Biochemist: The target is a BON domain-containing protein from Pseudomonadota, possibly just one domain of it, and the binder is a 92-residue minibinder.

The target sequence is: MIKPFQDDESATSIGDLSVENSTSAVVISGSLEVTRDKAGLKRARALKQFADAVVEQLEADGDLPDKVATAKAPVEEVDNPFR

The binder starts as: SSKEERERMERKAQKFLIRFMLRQGLSLSSADDTIRAIDLMFKEGILSLGMVRALISVIDSKDDINMFALFSEEDKARIKKALEKKEKLLAQ

Predicted starting complex, target first:
């Protein structure tokens, strides 16, 4: 399972949502259709599980700032064993 | 450790595939589009044996959250079979 804020190199998807991790932010992009059926329930549960993990990490931070101080754009490429 | 290296490769392989699919305008929730992306990466020469093996390992994982987790077992099997075909070709 992706661990929110624990690295700058992991990503996942939940349906058509993409999730990109970094030590300073989690970026969630796209859309998620939650249909009123068992498949929609499965998607909603995945979304809930991920959101709970994000909240848990934020709540565990004893020194959570009001704002991320100096957010620098990542300039380094993700380590890739394929290069 | 080799477990840590495997997990790092799994994270990187997923990120590259997700970014590739988004650049191609492909649907992350579509097994057909995932297979199409694998085929396109192979044809473009950017699909490596290590990436294929890492992606197979992700499909086989029991994690509730990864890019393959919400696919049906049938669709996972289709994606895995496509990866195994490329693995065989790349391993020659």
């Amino acid at each position: 399972m992706i661990k929110p804020f624990q690295d700058d190199e992991s990503a996942t998807s939940i349906g058509d949502l993409s999730v990109e991790n970094s030590t300073s932010a989690v970026v969630i992009s796209g859309s998620l259709e939650v249909t009123r059926d068992k498949a929609g329930l499965k998607r909603a549960r995945a979304l809930k599980q991920f959101a709970d993990a994000v909240v848990e990490q934020l709540e565990a931070d004893g020194d959570l700032p009001d704002k991320v101080a100096t957010a620098k754009a990542p300039v380094e490429e993700v380590d890739n064993p394929f290069r | 450790s080799s477990k840590e290296e495997r997990e790092r490769m799994e994270r990187k392989a997923q990120k590259f595939l997700i970014r590739f699919m988004l650049r191609q305008g492909l649907s992350l929730s579509s097994a057909d589009d995932t297979i199409r992306a694998i085929d396109l990466m192979f044809k473009e020469g950017i699909l490596s044996l290590g990436m294929v093996r890492a992606l197979i390992s992700v499909i086989d994982s029991k994690d509730d959250i990864n890019m393959f987790a919400l696919f049906s077992e049938e669709d996972k099997a289709r994606i895995k079979k496509a990866l195994e075909k490329k693995e065989k070709l790349l391993a020659q």

Where do they meet?

Structural biologist: Mainly along the target's acidic N-terminal stretch and the strands that follow, beside a helix bearing K42, R43, A46, Q49 and F50. Every structure and every change in binding here comes from prediction, not measurement. Swaps are always in the binder, and each mutant is compared with the parent sequence, the best design up to that point.

Biochemist: What happens with L28V and M51I together?

Structural biologist: L28, in a loop, lies against the target's S13, D16 and S18, with a backbone hydrogen bond to D16. M51, in helix 3, touches target F82. The mutant is a far poorer predicted binder, with no reliable placement on the target. Both new side chains branch close to the backbone and may fit badly, but either could be responsible.

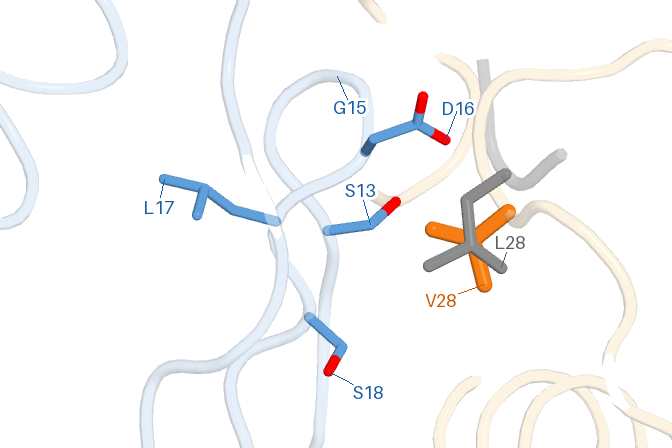
L28V beside target S13, G15, D16, L17 and S18, with the old side chain gray, the new one orange and target residues blue. Only one of the repeated predictions is pictured each time, with dashes for its possible hydrogen bonds; the description keeps to bonds found in a majority of the models.

Biochemist: And D64E?

Structural biologist: D64 is a loop residue that grazes target Q49. Predicted binding is essentially unchanged, so the parent sequence stays. The longer glutamate still only brushes Q49, and a salt bridge appearing between binder R8 and target E9 brings no evident gain.

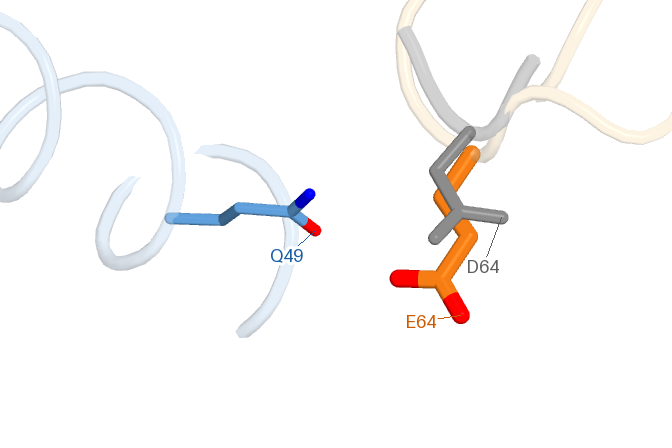
D64E beside target Q49.

Biochemist: How about A31P with I65F?

Structural biologist: A31, in helix 2, makes no lasting contact, while I65, in a loop, nestles against the target's M1, T12, Q49 and F50. The pair is predicted to leave the complex about as stable, and is not kept. P31 stays clear of the target, and F65 trades T12 for target I2. This largely hydrophobic patch seems to have room for a ring without rewarding it.

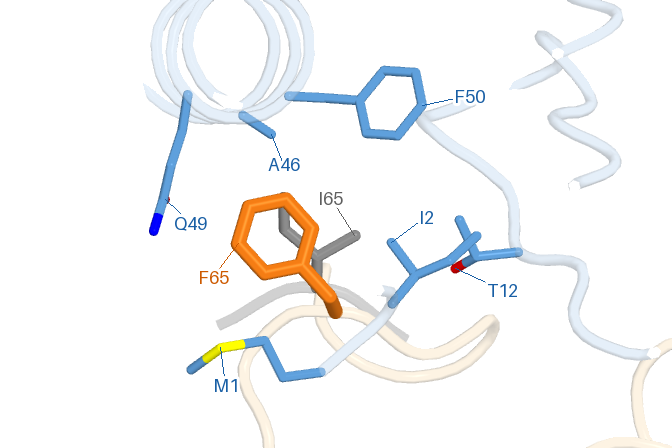
I65F among target M1, I2, T12, A46, Q49 and F50.

Biochemist: What does F16R do?

Structural biologist: F16, in helix 1, rests against N80 in the target's C-terminal tail. The mutant is neither a better nor a poorer predicted binder, and is set aside. Arginine finds no steady partner, which suggests the N80 contact is worth little.

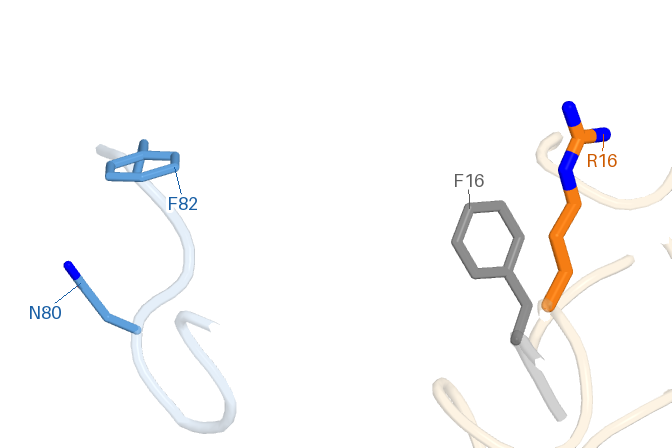
F16R near target N80 and F82.

Biochemist: And Q14F with F16L?

Structural biologist: Q14, also in helix 1, skims the target's A11 and T12, and F16 has that N80 contact. These swaps are predicted to destabilize the complex, and the pose becomes uncertain. Since position 16 tolerates arginine, I suspect a bulky F14 crowds the target strand, though this mutant cannot separate the two.

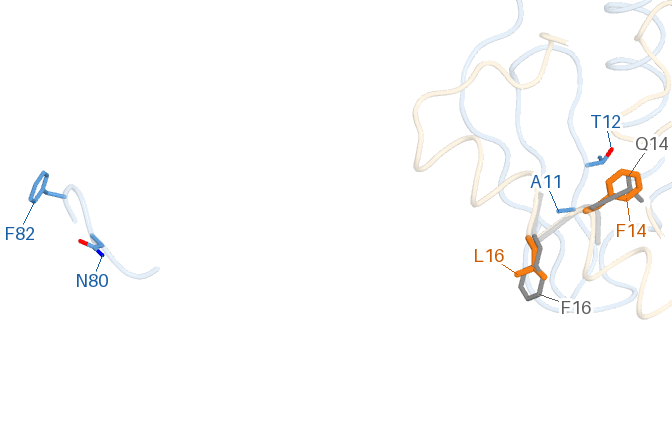
Q14F and F16L with target A11, T12, N80 and F82.

Biochemist: What about F16Y, D64E and I65L together?

Structural biologist: Beforehand, F16 touches target N80, D64 grazes Q49, and I65 meets M1, T12, Q49 and F50. This is a better predicted binder, and it becomes the parent sequence. Y16 has no persistent contact and E64 still brushes Q49. L65 lies against the target's M1, A46, Q49 and F50 and hydrogen-bonds to T12 through its backbone, while binder D63 settles against target M1. Leucine, branching farther from the backbone, may let the loop sit better. D64E alone makes no difference, but nothing isolates I65L.

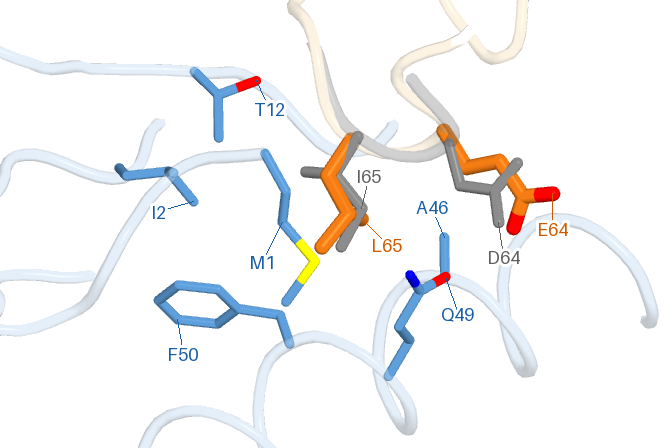
I65L and D64E with target M1, I2, T12, A46, Q49 and F50.

Biochemist: How do E10M and K12L fare?

Structural biologist: Both are in helix 1, where E10 has no regular partner and K12 now only grazes target E9. Together they are predicted to stabilize the complex, and both are carried forward. M10 makes no lasting contact, but L12 leans on the target's E9 and P81. Binder M9 reaches target P81 and F82, and binder R8 forms a salt bridge with target E9. Added nonpolar contact could help, as could removing a glutamate near an acidic stretch, so the credit stays shared.

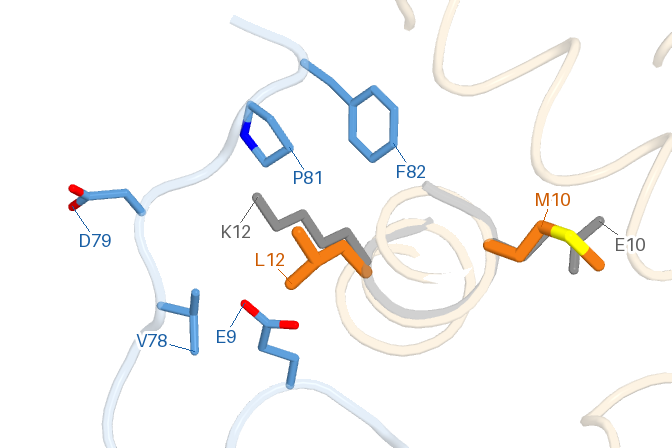
K12L and E10M with target E9, V78, D79, P81 and F82.

Biochemist: And N66G?

Structural biologist: N66, in the loop after L65, lightly touches the target's T12 and S13. The mutant is a better predicted binder and becomes the parent sequence. G66 makes a backbone hydrogen bond to T12, and binder L65 exchanges target A46 for I2. Glycine allows backbone angles that other residues find costly, which probably helps the loop lie along the target strand.

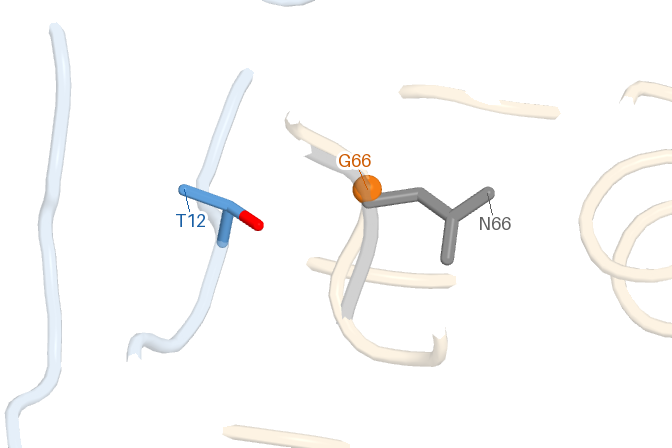
N66G beside target T12.

Biochemist: What comes of R8K, L28Q and F71V?

Structural biologist: R8 has its salt bridge to target E9, L28 sits against S13, D16 and S18, and F71, in a loop, grazes target K42. The combination is predicted to destabilize the complex severely, leaving no trustworthy pose. Any of the swaps could contribute. Still, both mutants that replace L28 fare very badly, hinting that leucine's shape matters there.

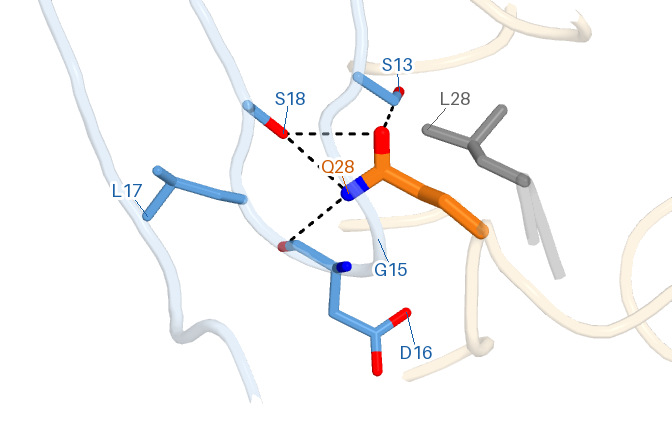
L28Q with target S13, G15, D16, L17 and S18.

Biochemist: What about G50E?

Structural biologist: G50, in helix 3, has no sustained contact with the target. Predicted binding holds level, and the swap is not kept. Glutamate finds no partner either, so the position probably lies outside the working interface.

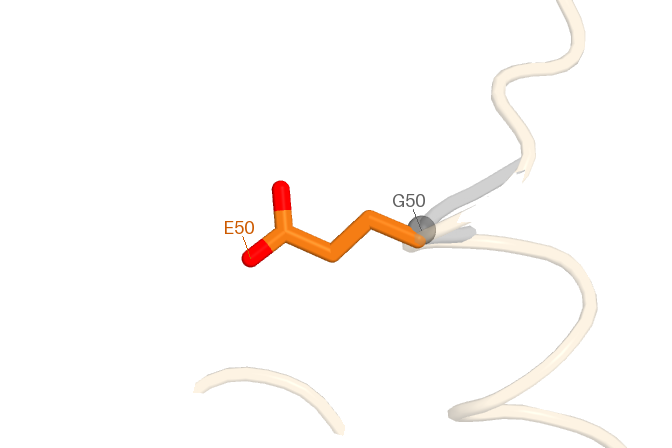
G50E, with no target residue near enough to draw.

Biochemist: And R19I with E64N?

Structural biologist: R19, in helix 1, forms a salt bridge with target E20, and E64 in this parent sequence hydrogen-bonds to target Q49. The complex is predicted to be about as stable, so the parent sequence stands. I19 merely brushes the target's E20 and V78, and N64 brushes Q49. Binder G66 and M67 lose backbone hydrogen bonds to target T12 and S13, respectively, while binder Q14 bonds to the backbone of target A11 and binder K15 meets target S10. Either the lost bonds are worth little or the gains offset them.

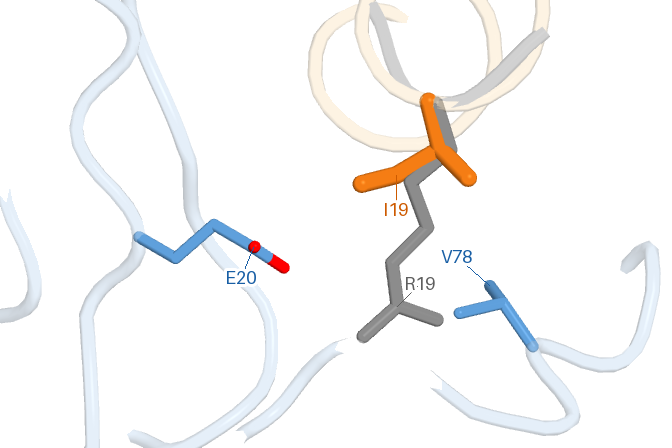
R19I near target E20 and V78, with the old binder laid onto the new pose.

Biochemist: What does F71D do?

Structural biologist: F71 has only its glancing contact with target K42. The mutant is a poorer predicted binder. Aspartate forms no salt bridge with that lysine, and the same G66 and M67 backbone bonds disappear. The previous mutant loses those at no net cost, so they are an incomplete explanation. Perhaps the ring supports the binder's own loop in a way a small charged group cannot.

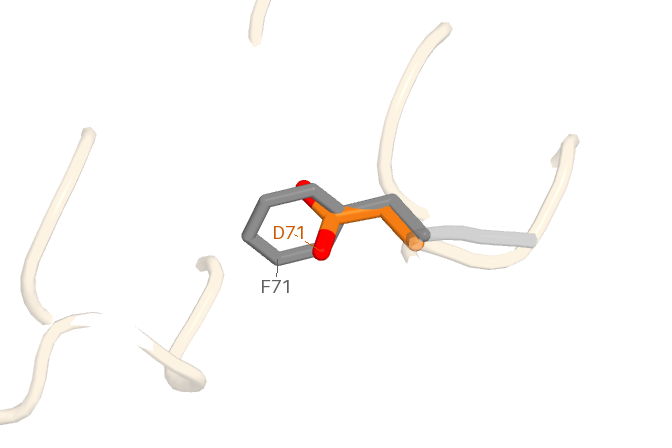
F71D, with no target residue near enough to draw.

Biochemist: How about K15H?

Structural biologist: K15, in helix 1, hydrogen-bonds to the backbone of target D8 and lies along E9 and A11. This single swap is predicted to destabilize the complex greatly. Histidine bonds instead to the target's E9 backbone and to E20, and touches E9, A11 and V78. Binder R19 now reaches target E76, and binder I46 bonds to target N80. These new contacts evidently do not compensate. A long, positive lysine probably suits this acidic stretch better than a shorter, mostly neutral ring.

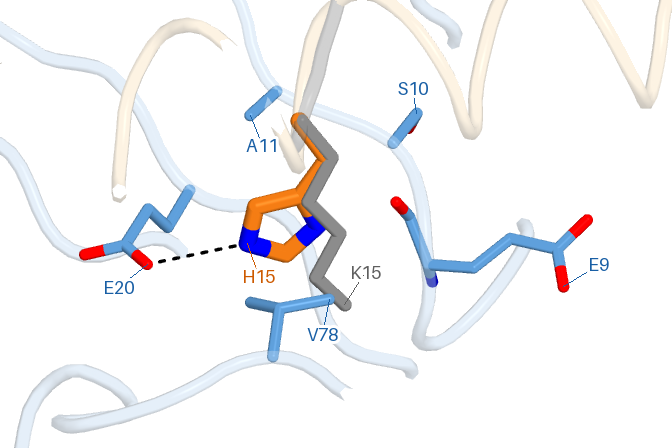
K15H with target E9, S10, A11, E20 and V78, with the old binder laid onto the new pose.

Biochemist: And L22K with S48P?

Structural biologist: L22, in helix 1, just reaches target S18, and S48, in a loop, has no lasting contact. The result is a poorer predicted binder. K22 lies against target S18 and hydrogen-bonds to it and to target S29, and P48 meets target F82, but binder L65 loses target F50. That hydrophobic loss might outweigh the gains, though neither swap can be singled out.

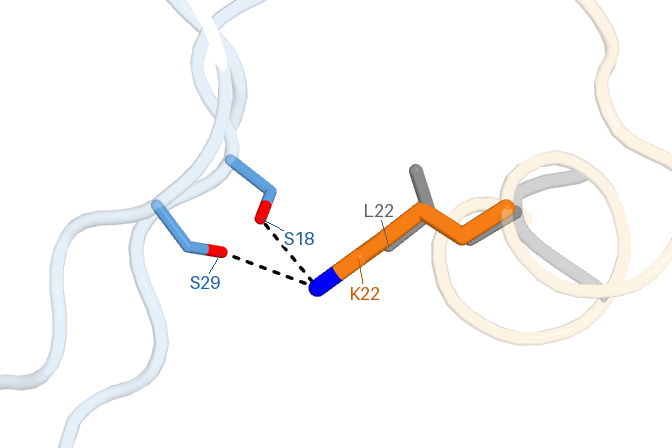
L22K with target S18 and S29.

Biochemist: What happens with V52A?

Structural biologist: V52, in helix 3, makes no steady contact with the target. The swap is predicted to stabilize the complex and joins the parent sequence. Alanine has no partner either. Binder Q14 gains a hydrogen bond to the backbone of target A11, while the G66 and M67 bonds to target T12 and S13 go. The contacts don't explain the gain; alanine favors helices more than valine does, so the effect may lie within the binder.

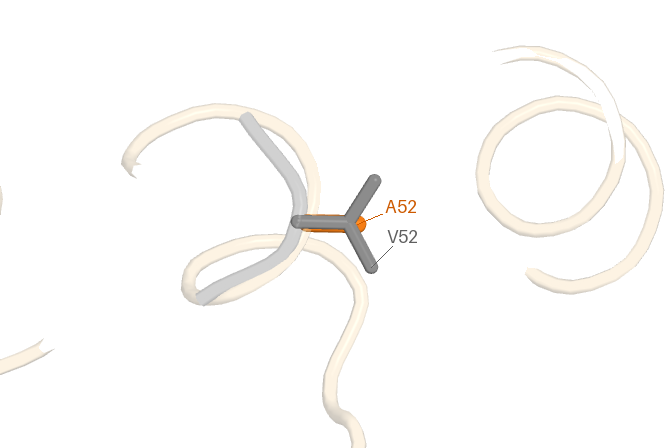
V52A, with no target residue near enough to draw.

Biochemist: And L22K, S48P and G50E together on this parent sequence?

Structural biologist: L22 grazes target S18, while S48 and G50 have no regular partners. Predicted binding stays about the same, and the swaps are not kept. K22 again bonds to the target's S18 and S29, P48 meets F82, and E50 brushes F82. This time binder L65 shows no loss of target F50, which fits the earlier inference. Either G50E or the inherited V52A could account for the milder outcome.

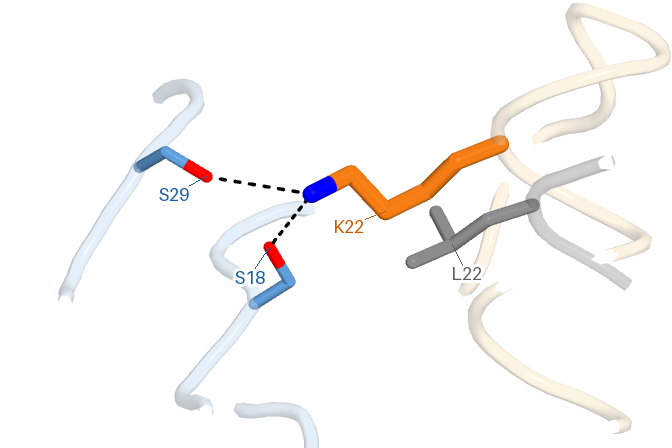
L22K in this mutant, with target S18 and S29.

Biochemist: Which design is best overall?

Structural biologist: The one carrying E10M, K12L, F16Y, V52A, D64E, I65L and N66G. It is a far better predicted binder than the start, and its interface is modelled with confidence.

Its sequence is: SSKEERERMMRLAQKYLIRFMLRQGLSLSSADDTIRAIDLMFKEGILSLGMARALISVIDSKDELGMFALFSEEDKARIKKALEKKEKLLAQ

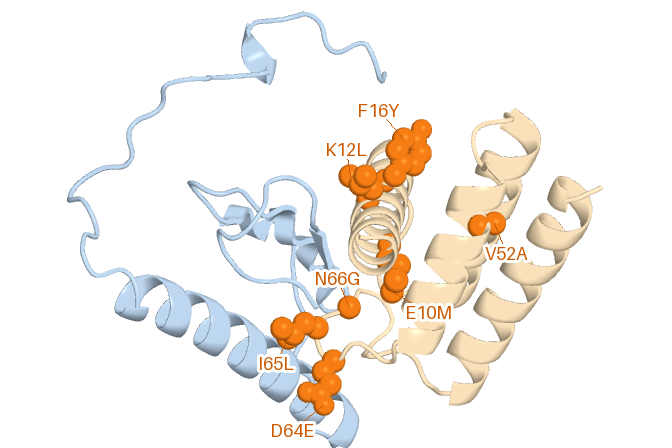
The whole final complex, with the target pale blue, the binder pale orange and side chains that differ from the start as orange spheres.

Biochemist: So what does this target want from a binder?

Structural biologist: The predictions favor long, positive side chains on helix 1 facing the target's acidic stretch: R8 and R11 for salt bridges and, most clearly, K15 for the D8 backbone. Binder L12, Q14 and I18 line the target from E9 to T12, while R19's bridge to target E20 looks more negotiable. The binder's S27, L28 and S29 hold target D16 through hydrogen bonds, with leucine the safest choice at 28.

In the later loop, they favor hydrophobic side chains: L65 against the target's M1, I2 and F50, and L70 against I14, K42, R43 and A46. Between them belong a flexible G66 and M67, whose backbone bonds to target T12. Away from the interface, alanine is preferred to valine at 52.

They argue against histidine at 15 and aspartate at 71 and, less certainly because other swaps come along, against replacing L28 or putting a bulky ring at 14. Extra contacts alone, particularly with the target's C-terminal tail, are no assurance of a better predicted binder.